# Side-chain swaps in a minibinder for a limonene-1,2-epoxide hydrolase domain

A phenylalanine, flanked by methionines and a valine, marked a hydrophobic helical surface on the target, a limonene-1,2-epoxide hydrolase domain-containing protein from Actinomycetota. A 94-residue minibinder was modelled against it. All structures and binding effects described here were computed, not measured.

Target sequence: MSANDPLRTVLDFFRAFEGNDVEEAIKFVADDLEYVNVPLGFDAGTVIGPEGMRAVLGPAFAGVSRNEFIVRTTATNGDTVFVERLDRHRLANGWAELPVNGVFTVRDGKITQWRDYFDMNVFVTQMAASA

Starting binder: SKKEEKIKKDLEKLKKLVKRKKIQLPDEAILILLEAAQKLGVELKFDEKGDNKVIGIIKKSISEEEKERINQLLALFQFFFMLDPDAIEIEYVD

Each swap was made on the best design so far, called the reference.

## Round 1: Q72N

The effect of Q72N on predicted binding was an improvement over the starting design. Gln72, in the binder's third helix, had hydrogen-bonded to the backbone of target Gly63 and Ala92 and lain against Leu91 and Ala131. The shorter Asn only grazed Ala62, Gly63 and Ala131, while binder Met82 gained contact with target Leu40. Withdrawing the longer amide may have let the helix settle differently. This design became the reference.

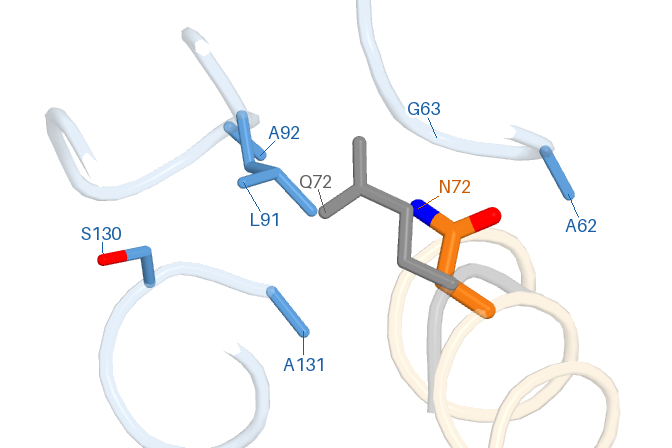
Q72N near target Gly63, Ala92 and Ala131, with the old side chain gray, the new one orange and target residues blue. Each close-up shows one of several predicted models, with close polar atoms joined by dashes; a bond that most other predictions lack is treated as absent in the text.

## Round 2: A36K

With A36K, predicted binding went down. Ala36, in the second helix, had just brushed target Ala128, whereas Lys lay against it and hydrogen-bonded to its backbone. Other contacts formed too, but binder Met82 lost target Leu40 and Ala44. The new bond apparently did not pay for the rearrangement.

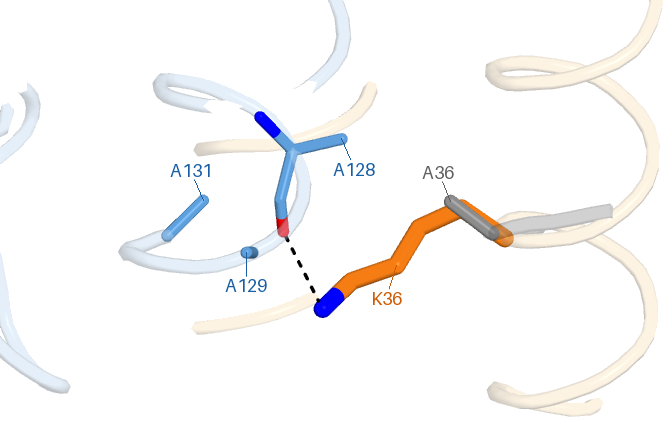
A36K beside target Ala128 and Ala129.

## Round 3: R69D

Introduced into the third helix, R69D compromised the computed affinity. Arg69 had rested against target Ala131 and hydrogen-bonded to its backbone. Asp, short and unable to donate that bond, made no lasting contact.

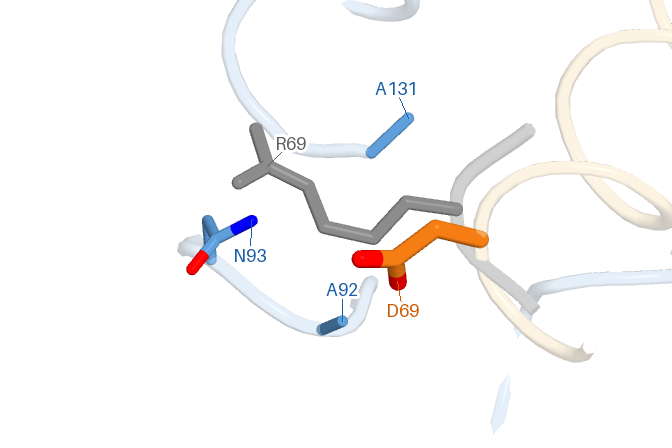
R69D near target Asn93 and Ala131.

## Round 4: N52L

Carrying N52L, the binder was expected to bind far worse. Neither side chain at this loop position held on to the target, and binder Glu68 and Asn72 actually gained contacts. The interface therefore offered no explanation, although Asn may have supported the loop's shape.

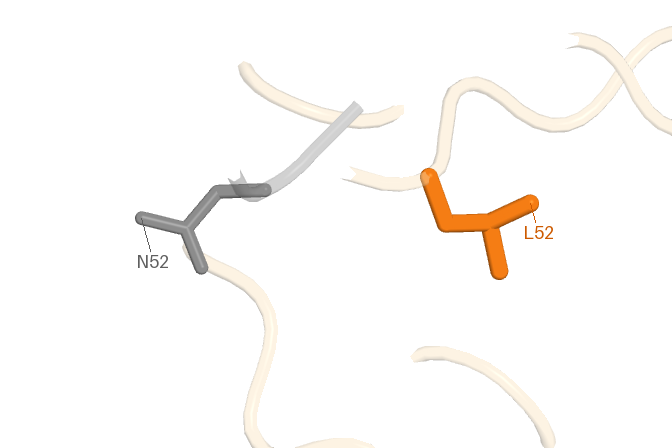
N52L, with the old binder laid onto the new pose and no target residue close enough to draw.

## Round 5: F80V

In the modelled complex, the F80V variant bound far more favorably than the reference. Phe80, in the third helix, had pressed against target Met120, Phe123 and Val124, whereas Val merely skimmed Leu40, Met120 and Val124. Binder Ile23, Ile32 and Leu76 now reached target Leu40, Asn121 and Phe123, respectively, though Gln24, Pro26 and Ala29 lost some packing. The bulky ring had perhaps kept its neighbors from seating well. F80V joined Q72N in the reference.

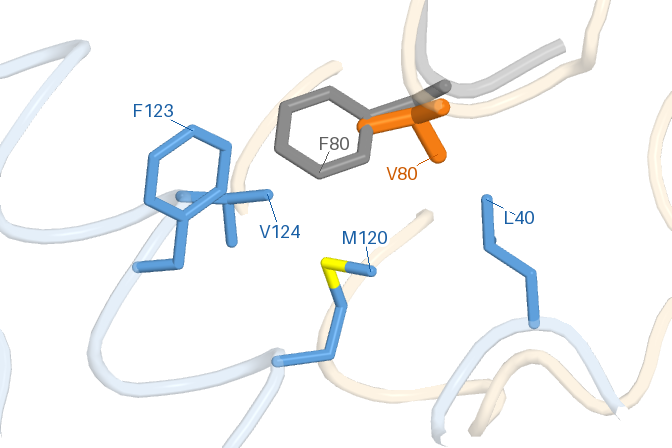
F80V among target Leu40, Met120, Phe123 and Val124.

## Round 6: L76I

Judged against the new reference, the predicted effect of L76I was neutral. Leu76, in the third helix, had covered target Phe123, Val124 and Met127. Ile kept only Met127, while binder Ala29 regained Val124. Either hydrophobic shape seemed acceptable, and Leu stayed.

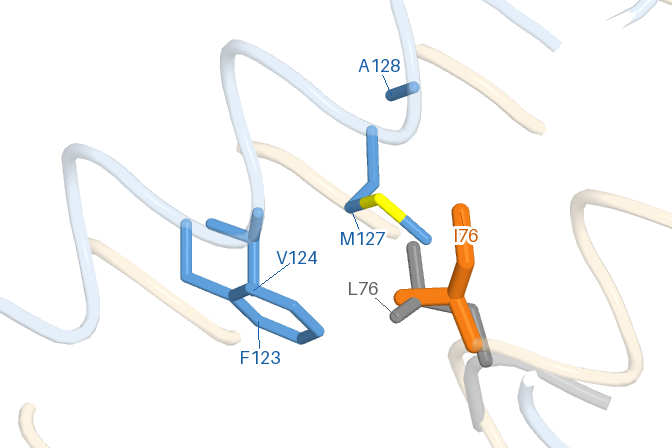
L76I facing target Phe123, Val124 and Met127.

## Round 7: E28V

With E28V, modelled binding fell. Both Glu and Val at this second-helix position leaned on target Asn121, so the contacts did not explain the loss. A polar side chain may simply have suited this amide neighbor better.

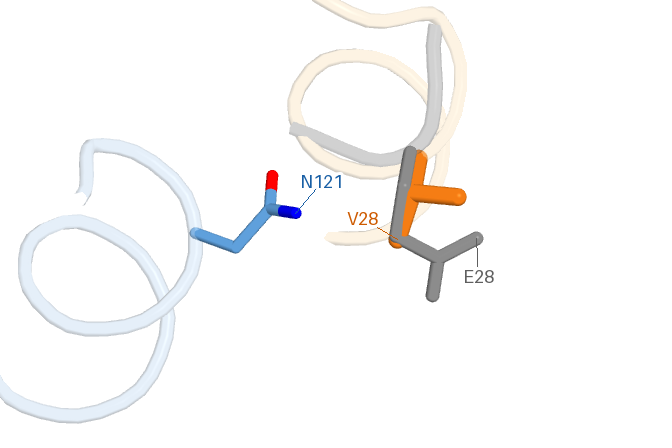
E28V beside target Asn121.

## Round 8: M82Y

Placed in the loop after the third helix, M82Y sharply reduced the predicted affinity. Met82 had touched target Leu40. Tyr kept that contact, reached Gly45 and Val56, and hydrogen-bonded to Asn37 and the Gly45 backbone. These additions did not account for the outcome; possibly the rigid ring fitted only at a cost that flexible Met avoided.

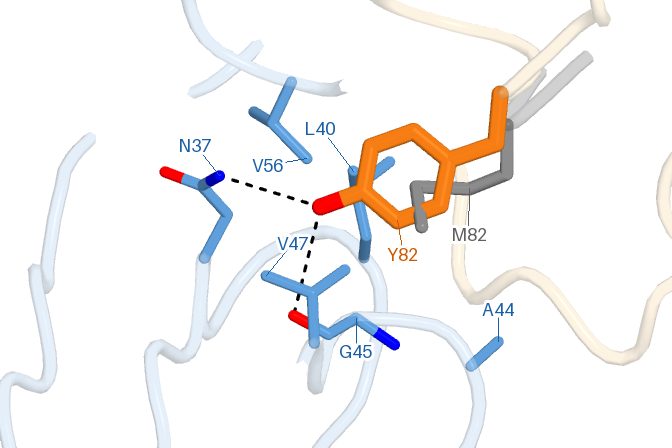
M82Y among target Asn37, Leu40, Gly45 and Val56.

## Round 9: Q78R

The binder with Q78R was expected to bind worse. Like Gln, Arg at this third-helix position lay against target Pro59, and binder Pro26 regained target Met120. The contacts showed no clear cause, though a charge beside nonpolar proline may have been unwelcome.

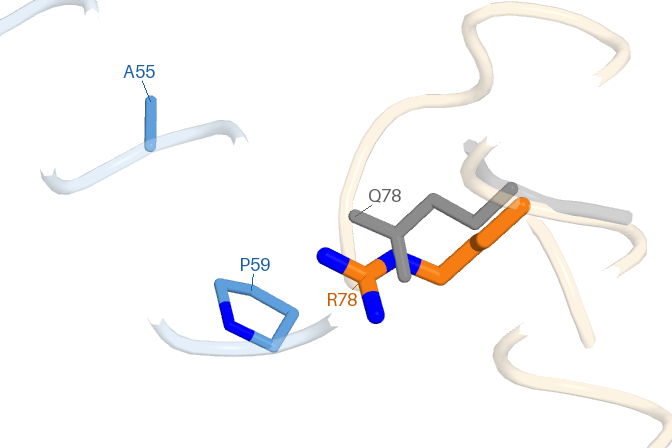
Q78R near target Ala55 and Pro59.

## Round 10: V80I

The V80I variant bound less favorably than the reference in the model. Ile reached target Phe123 and Val124 more firmly than Val had reached anything, but binder Phe79 lost target Asn37. Together with the Phe result, this suggested that extra bulk at position 80 disturbed neighboring contacts.

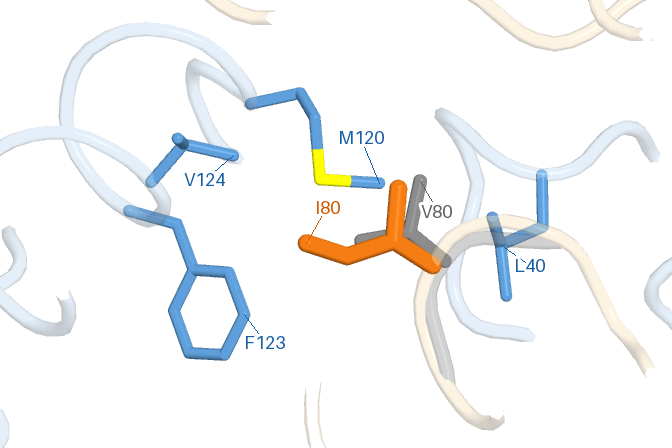
V80I facing target Met120, Phe123 and Val124.

## Round 11: Q78M

The effect of Q78M on computed binding was neutral. Met rested on target Pro59 just as Gln had. Uncharged chains of similar length thus seemed interchangeable here, unlike the longer, charged Arg. Gln was retained.

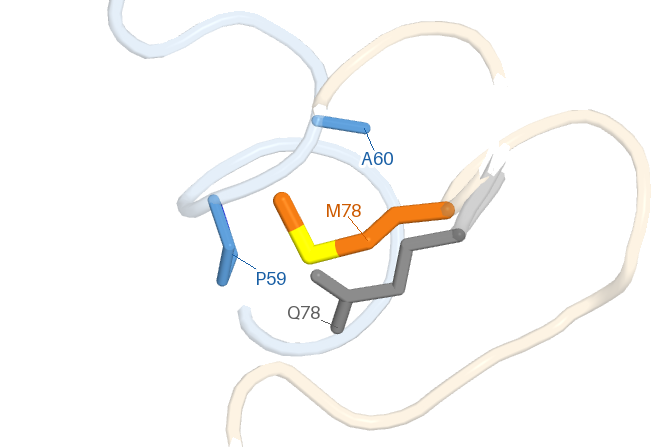
Q78M beside target Pro59 and Ala60.

## Round 12: A36G

With A36G, predicted binding dropped. Gly gave up the light touch on target Ala128. Binder Gln24 also moved its backbone hydrogen bond from target Leu40 to Pro39, and Ala29 lost its backbone bond to Asn121. Glycine may have loosened the second helix, since it favors helices much less than alanine does.

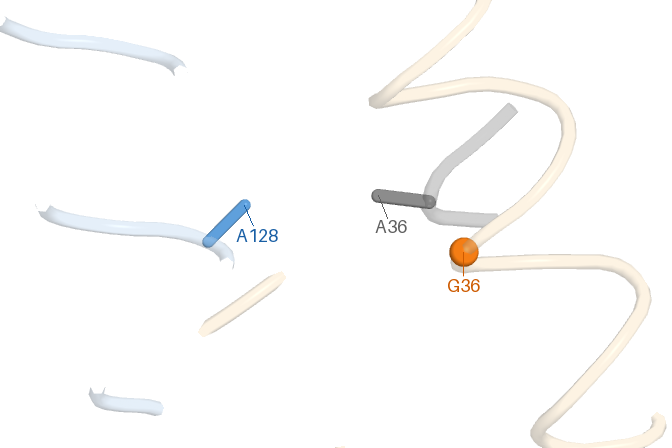
A36G beside target Ala128.

## Round 13: A36K

Introduced again, now alongside Val80, A36K lowered the computed affinity. Lys once more hydrogen-bonded to the backbone of target Ala128, but binder Gln24 slid from Leu40 and Gly41 to Pro39, and Glu28 left Asn121. Both lengthening and removing this side chain had shifted distant contacts, suggesting that Ala helped preserve the binder's seating.

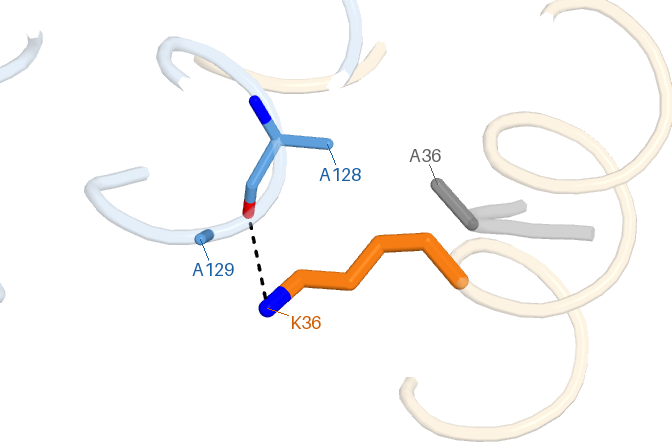
A36K near target Ala128 and Ala129.

## Round 14: L76D

With L76D in place, the binder was expected to bind far worse. Leu had lain across target Phe123, Val124 and Met127; with Asp, the binder could not be positioned reliably at all. Burying a carboxylate on this oily patch, which had accepted both Leu and Ile, was probably too costly.

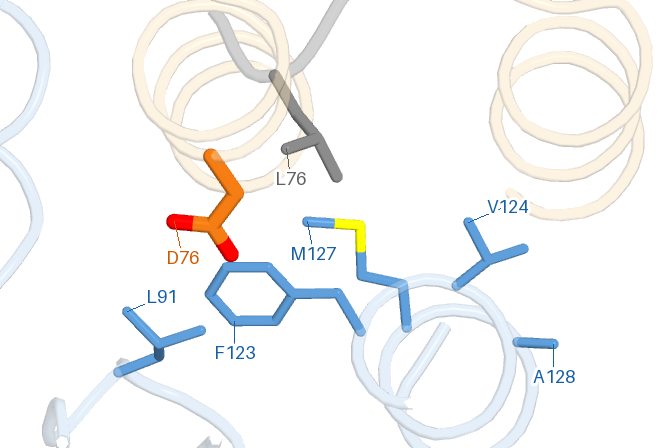
L76D near target Phe123, Val124 and Met127.

## Round 15: F79R

In the modelled complex, the F79R variant bound less favorably. Phe79, in the third helix, had spanned target Asn37, Val56, Ala60 and Phe123. Arg kept only Ala60 and Phe123, and new contacts from binder Pro26 and Met82 did not compensate. This mostly nonpolar surface likely suited a broad ring better than a charged chain.

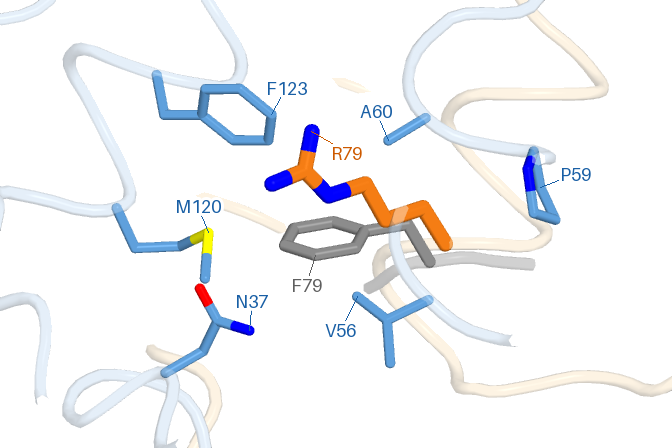
F79R among target Asn37, Val56, Ala60 and Phe123.

## Round 16: L25I

The predicted effect of L25I was neutral. Both isomers at this loop position sat against target Met120, which apparently accepted either branching pattern. Leu stayed.

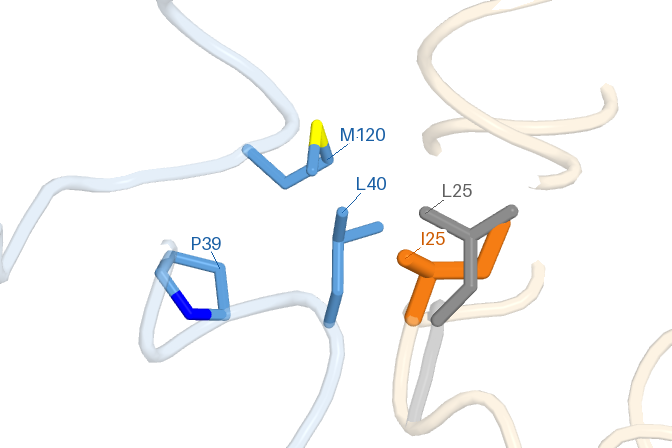
L25I near target Leu40 and Met120.

## The resulting design

The best design came from round 5 and carried Q72N and F80V. It was predicted to bind far better than the start, with a confidently modelled interface.

Final binder: SKKEEKIKKDLEKLKKLVKRKKIQLPDEAILILLEAAQKLGVELKFDEKGDNKVIGIIKKSISEEEKERINNLLALFQFVFMLDPDAIEIEYVD

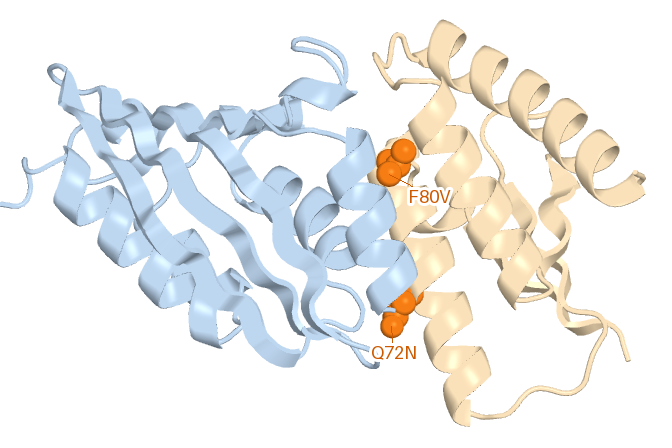
The whole final complex, with the target pale blue, the binder pale orange and side chains that differ from the start as orange spheres.

## What the target asked of a binder

The predictions favored hydrophobic side chains over the target's Met120–Met127 stretch: Leu or Ile at binder positions 25 and 76, and Phe79 bridging to Val56 and Ala60. Binder Ile32 and Leu33 also covered target Val124, and Gln24 made a backbone bond to Leu40, though none of these was varied.

Restraint was favored nearby, with Val at 80, Asn at 72 and Ala at 36. Around the edges, the models preferred Glu28 by target Asn121, Arg69 by Ala131, flexible Met82 by Leu40, and uncharged Gln or Met at 78 by Pro59.

They disfavored charge at binder positions 76, 78 and 79, extra bulk at 80 and 82, Lys or Gly at 36, and Leu in place of Asn52. Added hydrogen bonds alone were no guide to better predicted binding.